Biochemist: The target is ribosomal protein S18-alanine N-acetyltransferase from Saccharospirillum.

Target sequence: MMHLTPADSRMLDRVRRIDLSAGLHPWPETALVRALQAGELQLATVGNETLGFLVSQAVLDETTLMHLAVAGEHQRQGWGWQMMQGWVEQQRRAGQQRLLLEVRTTNQAAISLYRSLGFDTVGQRRGYYVSPDDVEDALVMALTLSPTGSDPNGVGA

Starting minibinder: METIKEKYERILAKLKELIKEHADDPEEADYYRRAAILLEYLFESPELNDDYAIEILDRYSEIIQ

Structure prediction before any mutation:
Amino acid sequence: MMHLTPADSRMLDRVRRIDLSAGLHPWPETALVRALQAGELQLATVGNETLGFLVSQAVLDETTLMHLAVAGEHQRQGWGWQMMQGWVEQQRRAGQQRLLLEVRTTNQAAISLYRSLGFDTVGQRRGYYVSPDDVEDALVMALTLSPTGSDPNGVGA
Amino acid sequence: METIKEKYERILAKLKELIKEHADDPEEADYYRRAAILLEYLFESPELNDDYAIEILDRYSEIIQ
Repeated sequence: MMHLTPADSRMLDRVRRIDLSAGLHPWPETALVRALQAGELQLATVGNETLGFLVSQAVLDETTLMHLAVAGEHQRQGWGWQMMQGWVEQQRRAGQQRLLLEVRTTNQAAISLYRSLGFDTVGQRRGYYVSPDDVEDALVMALTLSPTGSDPNGVGA
Repeated sequence: METIKEKYERILAKLKELIKEHADDPEEADYYRRAAILLEYLFESPELNDDYAIEILDRYSEIIQ
């Protein structure tokens, strides 16, 4: 059974190792330190294994997913989906009304995952990820946590 | 002091400056870039209220410092 558990600053080395092993867009160490100090970083664990972590920031009744990393050795086993599902349920139980995230348009696997959880595109920013080698757009996606009888998997049913 | 709009414009401008300053450091540049994307989206929302805007700007001030 996977659990999401807040980490503290003693976990920095583990979190940084996981982030680097995940391979795609690791955060700077200073950002990880801030997230740990603010209590905004949660580890995903099964038994004694740390599968990954996520960072989310709640402001009033809205929570934004700021970062999600699955450790390289645990990737492509569905853990990203389980982490997201657990986080969505955690936020619903906490009474949040909307979840928000940003994703590169080229990351179709993540977009498909988020849509399967009920996230919809609510914005797009052109040319935002500009590097010497690449230009990518960003999507902003949101999930409304409505107590009015809809769930992400039951839309329209 | 600063209005909400003035603070938003200052923080966004600083984020864009930090992206340029870290052009050769993808970790740092992407971190500020994501912050700028989210901040712009939130402030373009017609549903943005002042209490939420104040809280968001306070949080994003920490990112640029």

Structural biologist: All structures and binding effects here come from computational predictions of the complex, not from measurement.

Biochemist: What do R33K and R59K do to the binder?

Structural biologist: Together they are computed to be strongly unfavorable, so the starting design remains the template. Both sit in binder helices: R33, in helix 2, hydrogen-bonds to the backbone of target Y128 and lies against Y128 and Y129, while R59, in helix 3, forms a salt bridge with target E40. The variant cannot be placed reliably, and since lysine preserves both charges, the cause is unclear.

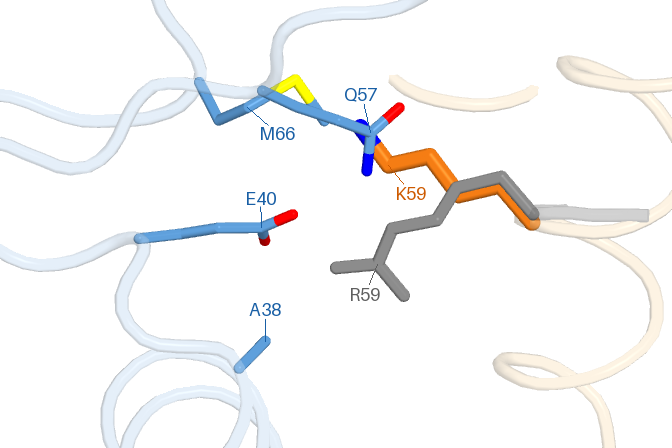
R59K, overlaid on the earlier design's pose near target E40 and Q57, with the old side chain gray, the new one orange and target residues blue. In every panel, a dashed line is a polar contact in that particular model; the text counts only contacts that most of the models share.

Biochemist: How about I56V, in helix 3?

Structural biologist: It is computed to be neutral and is not kept. Valine, one carbon smaller, still touches target V59, as isoleucine does. Binder E55 loses its own contact with V59, at no evident cost.

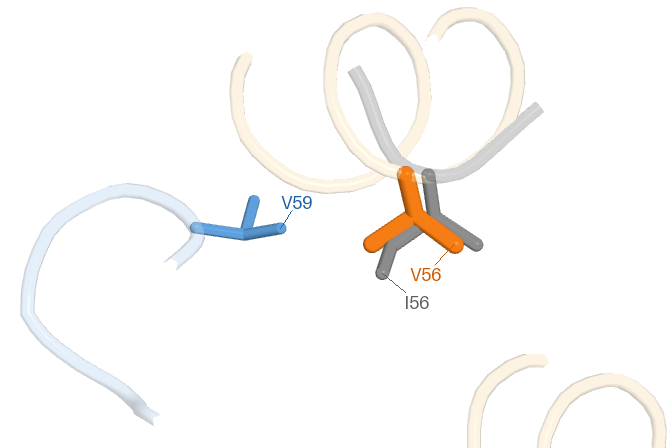
I56V beside target V59.

Biochemist: Next come L12K, I37V and E40Q.

Structural biologist: That combination is computed to be very unfavorable and is discarded. In the template's helix 2, I37 nestles among target E102, R125, Y128, Y129 and A138, and binder E40 hydrogen-bonds to Y128. L12, in helix 1, only grazes Y128. Valine might underfill the pocket, but no dependable pose emerges and the three mutations cannot be separated.

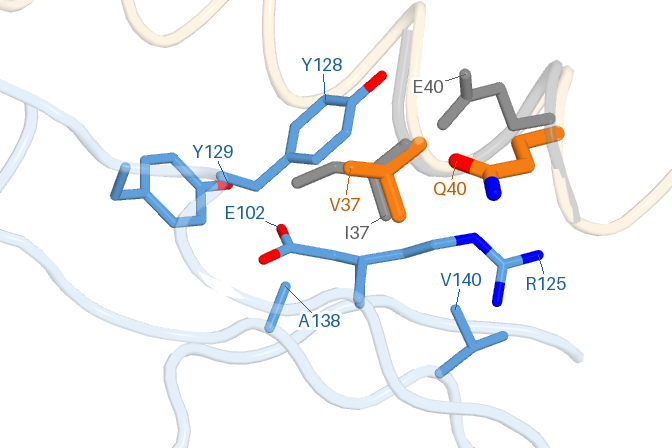
I37V and E40Q, overlaid on the earlier design's pose near target E102, R125, Y128 and Y129.

Biochemist: What happens with R34A?

Structural biologist: The mutation is computed to be favorable, and the variant becomes the template. Binder R34, in helix 2, makes a salt bridge with target E102 and a hydrogen bond to the M66 backbone. Alanine gives up both and simply rests against E102. Perhaps those bonds do not repay the cost of confining and desolvating a long, charged side chain.

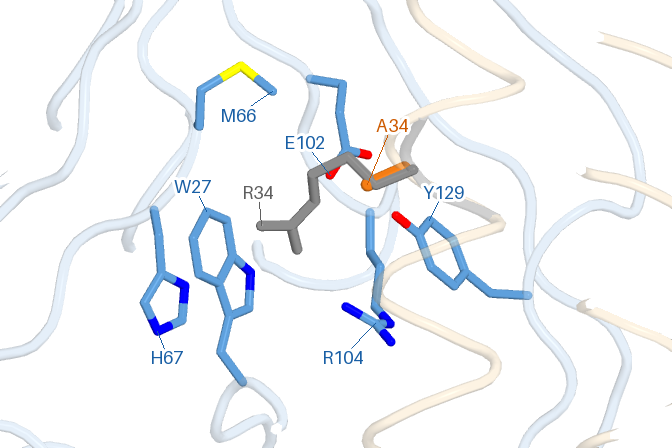
R34A near target W27, M66, E102 and R104.

Biochemist: And I37M with E55D?

Structural biologist: This pair is computed to be highly unfavorable, so the template stands. Methionine puts a flexible, unbranched chain into the pocket that I37 fills beside target Y128 and Y129, while aspartate shortens a helix 3 residue that touches target V59. A poorer fit at 37 is plausible, but the complex is too uncertain to show it.

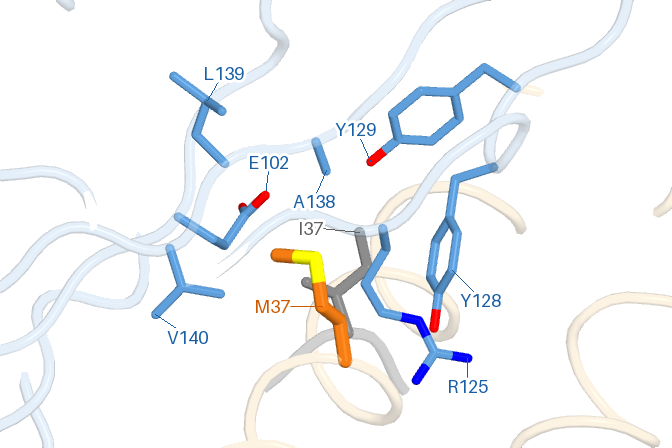
I37M among target E102, R125, Y128, Y129 and A138.

Biochemist: The next round combines Y41F, Y52R and R59K.

Structural biologist: The set is computed to be favorable, and all three enter the template. In helix 2, F41 lacks the tyrosine's hydrogen bond to target R98 and shifts from L100 toward G123 and R125, staying against V122 and V140. In helix 3, Y52 touches target V59 and L60 and hydrogen-bonds to target E62; R52 keeps the L60 contact and forms salt bridges with target D61 and E62. K59 preserves the bridge to target E40. Matching the acidic patch may help, though no mutation is tested alone.

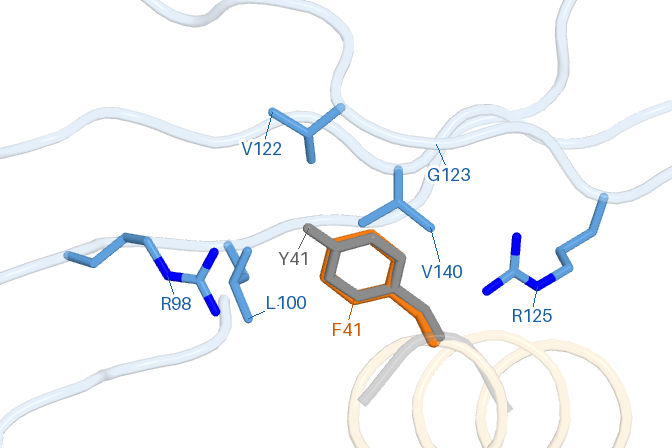
Y41F near target R98, L100, V122, R125 and V140.

Biochemist: What about E40L, E47W and R52Y?

Structural biologist: They are computed to be heavily unfavorable and are dropped. Leucine cannot make binder E40's hydrogen bond to target Y128, tyrosine gives up R52's salt bridges, and tryptophan adds bulk to a binder loop that just brushes target R98. No trustworthy pose results. Earlier templates accommodate Y52, so that reversal alone seems an unlikely explanation.

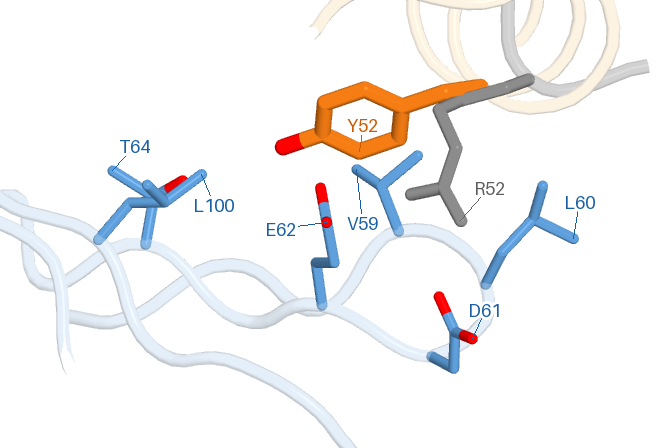
R52Y near target V59, L60, D61 and E62.

Biochemist: How do A36L, I37Q and I63K fare?

Structural biologist: The effect is computed to be large and unfavorable, leaving the template as it is. Leucine enlarges A36, which sits against target Y128, glutamine brings a polar amide into the I37 pocket, and lysine charges a helix 3 position at the fringe of target R34 and M66. The binder has no convincing placement. Position 37 is again suspect, but again it changes in company.

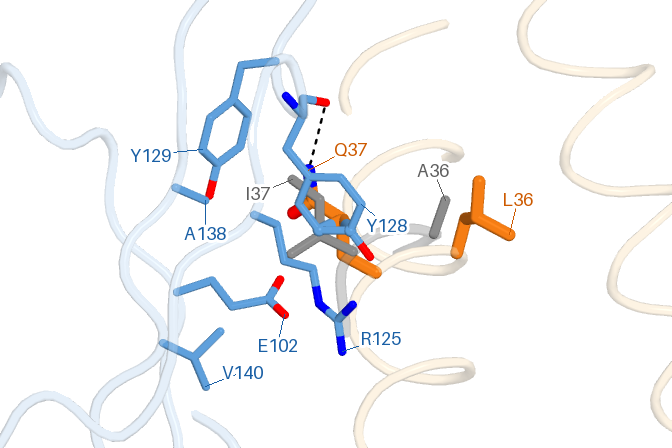
I37Q and A36L near target E102, R125, Y128 and Y129.

Biochemist: What does R33V do by itself?

Structural biologist: It is computed to make little difference, and R33 stays. Valine loses the hydrogen bond to the target Y128 backbone but still lies against Y128 and Y129. Elsewhere, binder E27 gains a salt bridge with target R16, while I37 and F41 slip away from target A138 and G123, respectively. The hydrogen bond looks dispensable, or these shifts offset its loss.

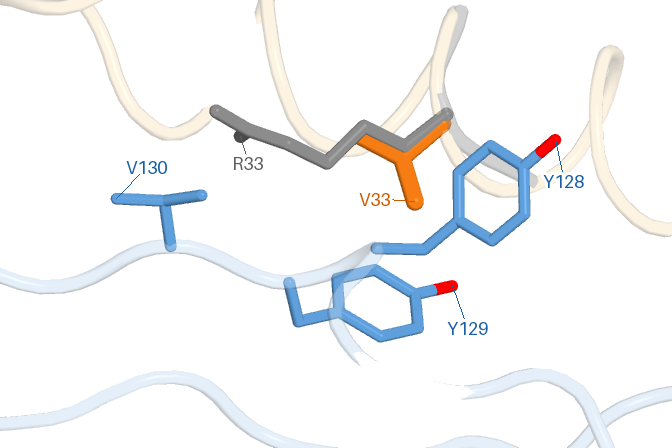
R33V beside target Y128, Y129 and V130.

Biochemist: And D30H, also in helix 2?

Structural biologist: This single mutation is computed to be strongly unfavorable and is rejected. D30 forms a salt bridge with target R104 and touches Y129, whereas the histidine variant finds no reliable pose. Histidine is larger and carries no negative charge, which suggests that a compact acid facing R104 helps anchor the helix.

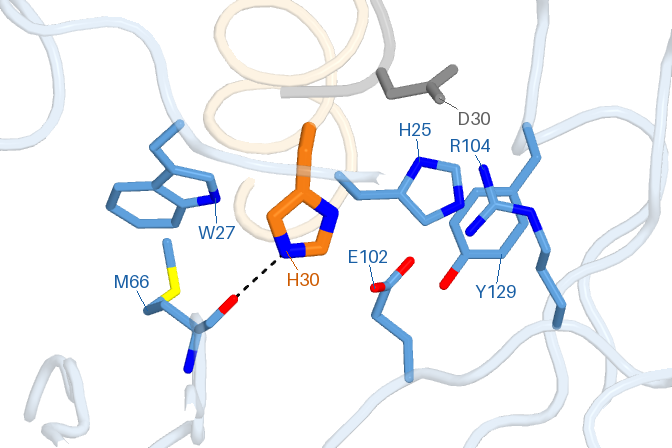
D30H near target H25, W27, R104 and Y129.

Biochemist: What comes of E40M in the binder?

Structural biologist: It is computed to be unfavorable, so glutamate stays. Methionine lies against target R125 and Y128 but loses the hydrogen bond to Y128. Nonpolar contact apparently does not replace that polar link, and an acid may also be better suited to the neighborhood of R125.

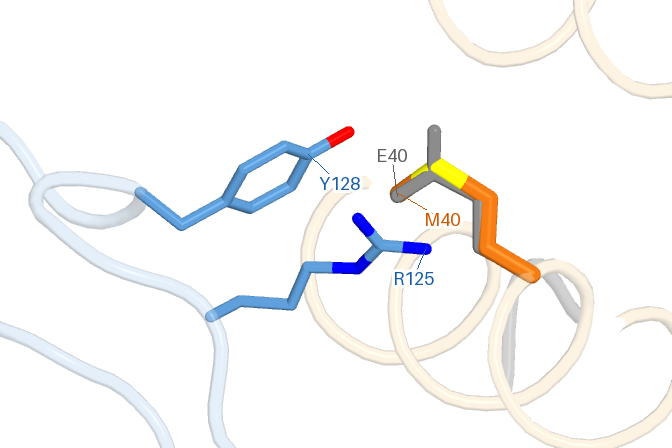
E40M beside target R125 and Y128.

Biochemist: Then we have E28K, E62H and I63V.

Structural biologist: The trio is computed to be very unfavorable and is not adopted. K28, in helix 2, touches target P28 just as glutamate does. In helix 3, binder E62's backbone hydrogen bond to target R34 disappears with histidine, and V63 remains peripheral. Binder Y31 also loses a hydrogen bond to target R34, and A36 leaves target Y128, although D30 gains a bond to target H25. Losing two acids might matter, but these modest contact changes do not clearly explain so large a decline.

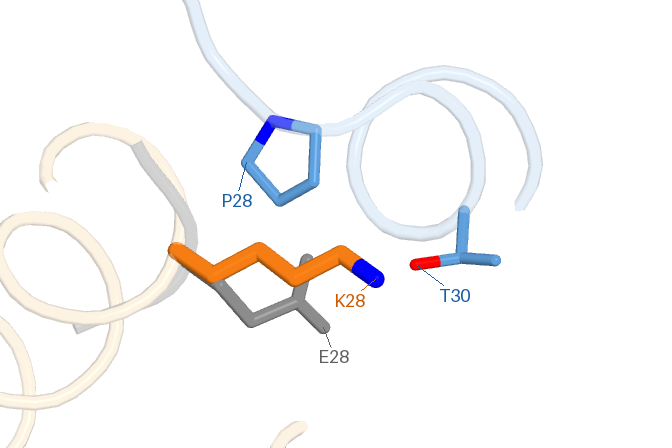
E28K beside target P28 and T30.

Biochemist: What about D30P, E40A and K59E?

Structural biologist: They too are computed to be sharply unfavorable, and the template holds. The mutations remove the groups that pair with target R104, Y128 and E40, respectively, and proline may distort helix 2. With no credible pose, any of these could be responsible.

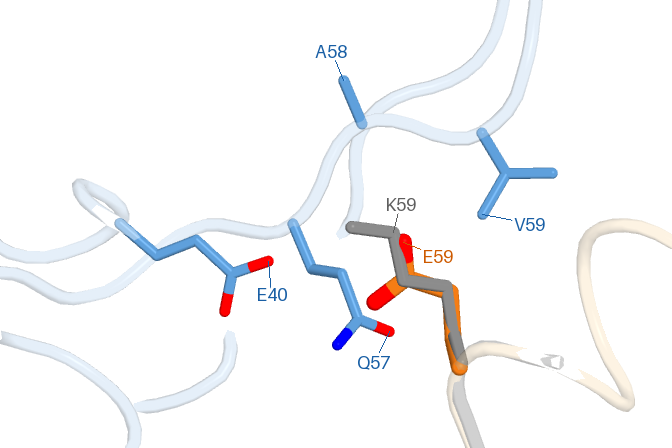
K59E, overlaid on the earlier design's pose near target E40, Q57 and V59.

Biochemist: Suppose K59E comes with E44D and E55P instead.

Structural biologist: That version is computed to be unfavorable, though less severely, and is set aside. In helix 2, the shorter D44 loses E44's salt bridge to target R125. E59 hydrogen-bonds to target Q57 but puts a negative charge near target E40, where lysine offers a salt bridge. P55 touches target V59 and L60, yet may strain helix 3. The disrupted charge pairs are a likely cause, with their shares unresolved.

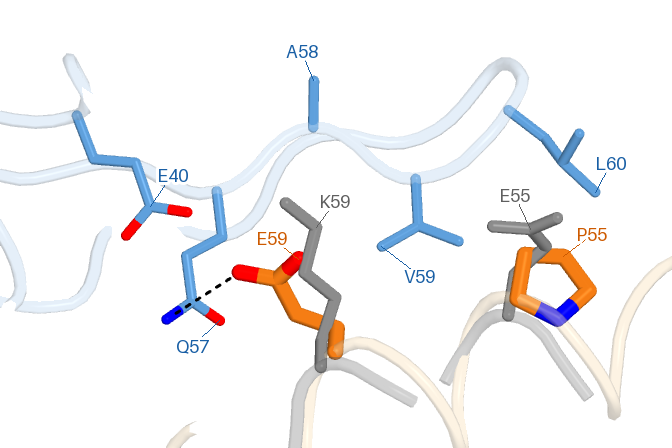
K59E and E55P near target E40, Q57, V59 and L60.

Biochemist: How does R33K behave alone?

Structural biologist: It is computed to be essentially neutral, so the template keeps arginine. Lysine retains the hydrogen bond to the target Y128 backbone and the contacts with Y128 and Y129, and binder I19 now touches Y128 too. This template already carries K59, so the first round's result seems to depend on the surrounding sequence or on uncertainty in the prediction.

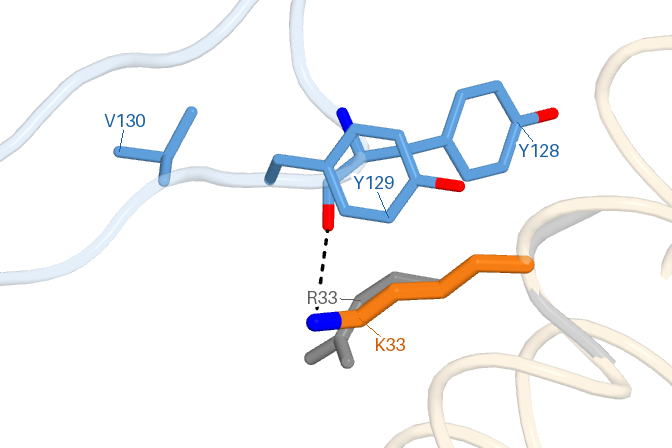
R33K beside target Y128, Y129 and V130.

Biochemist: What do L42K and I63L give?

Structural biologist: The pair is computed to be favorable and joins the template. L42, in helix 2, only skims target E62 and L100, whereas K42 lays its hydrocarbon stem against L100 and hydrogen-bonds to target T64. L63 stays marginal, near target R34. Binder F41 loses contact with target G123, and binder E62 loses its backbone bond to target R34. Lysine's new contacts offer the more obvious explanation, but its effect is not isolated.

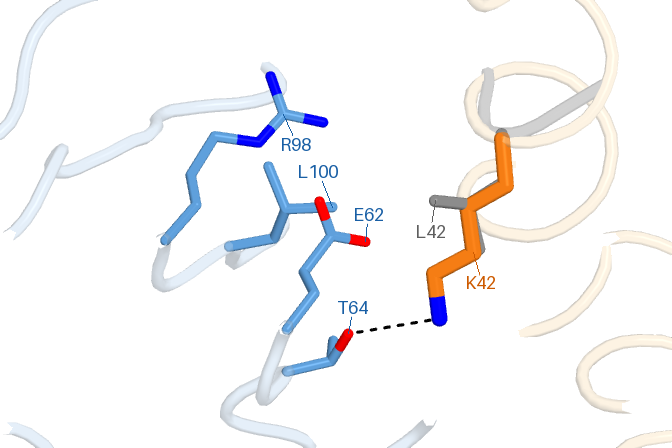
L42K near target E62, T64, R98 and L100.

Biochemist: Which design comes out best overall?

Structural biologist: The one just formed, carrying R34A, Y41F, L42K, Y52R, R59K and I63L. It is computed to be far more favorable than the start, with a confidently modelled interface.

Final sequence: METIKEKYERILAKLKELIKEHADDPEEADYYRAAAILLEFKFESPELNDDRAIEILDKYSELIQ

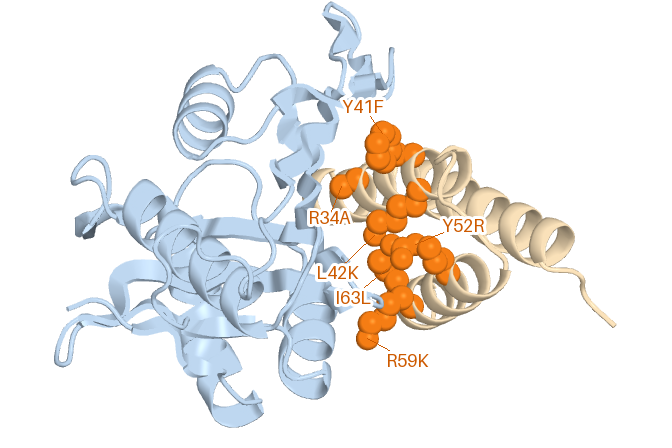
The whole final complex, with the target pale blue, the binder pale orange and side chains that differ from the start as orange spheres.

Biochemist: So what does this target want from a binder?

Structural biologist: The predictions favor an interface carried mainly by helix 2. Its nonpolar contacts come from Y31 against target W27 and P28, I37 beside target Y128 and Y129, L38 against target T64 and M66, and an aromatic ring at 41 over target V122 and V140. Positions 31 and 38 are never varied, and every variant altering 37 fares badly, though always alongside other mutations.

Around that core, the predictions favor alanine over arginine at 34 and acids at 30, 40 and 44, facing target R104, Y128 and R125, respectively. The best design also has lysine at 42 reaching target T64, and positive side chains at 52 and 59 facing target D61 and E40, all introduced in combinations. Position 33 tolerates lysine or valine, and 56 tolerates valine.

The predictions argue most directly against replacing D30 with histidine or binder E40 with methionine. More tentatively, they discourage reshaping I37, shortening E44 and placing an acid at 59 opposite the target's E40.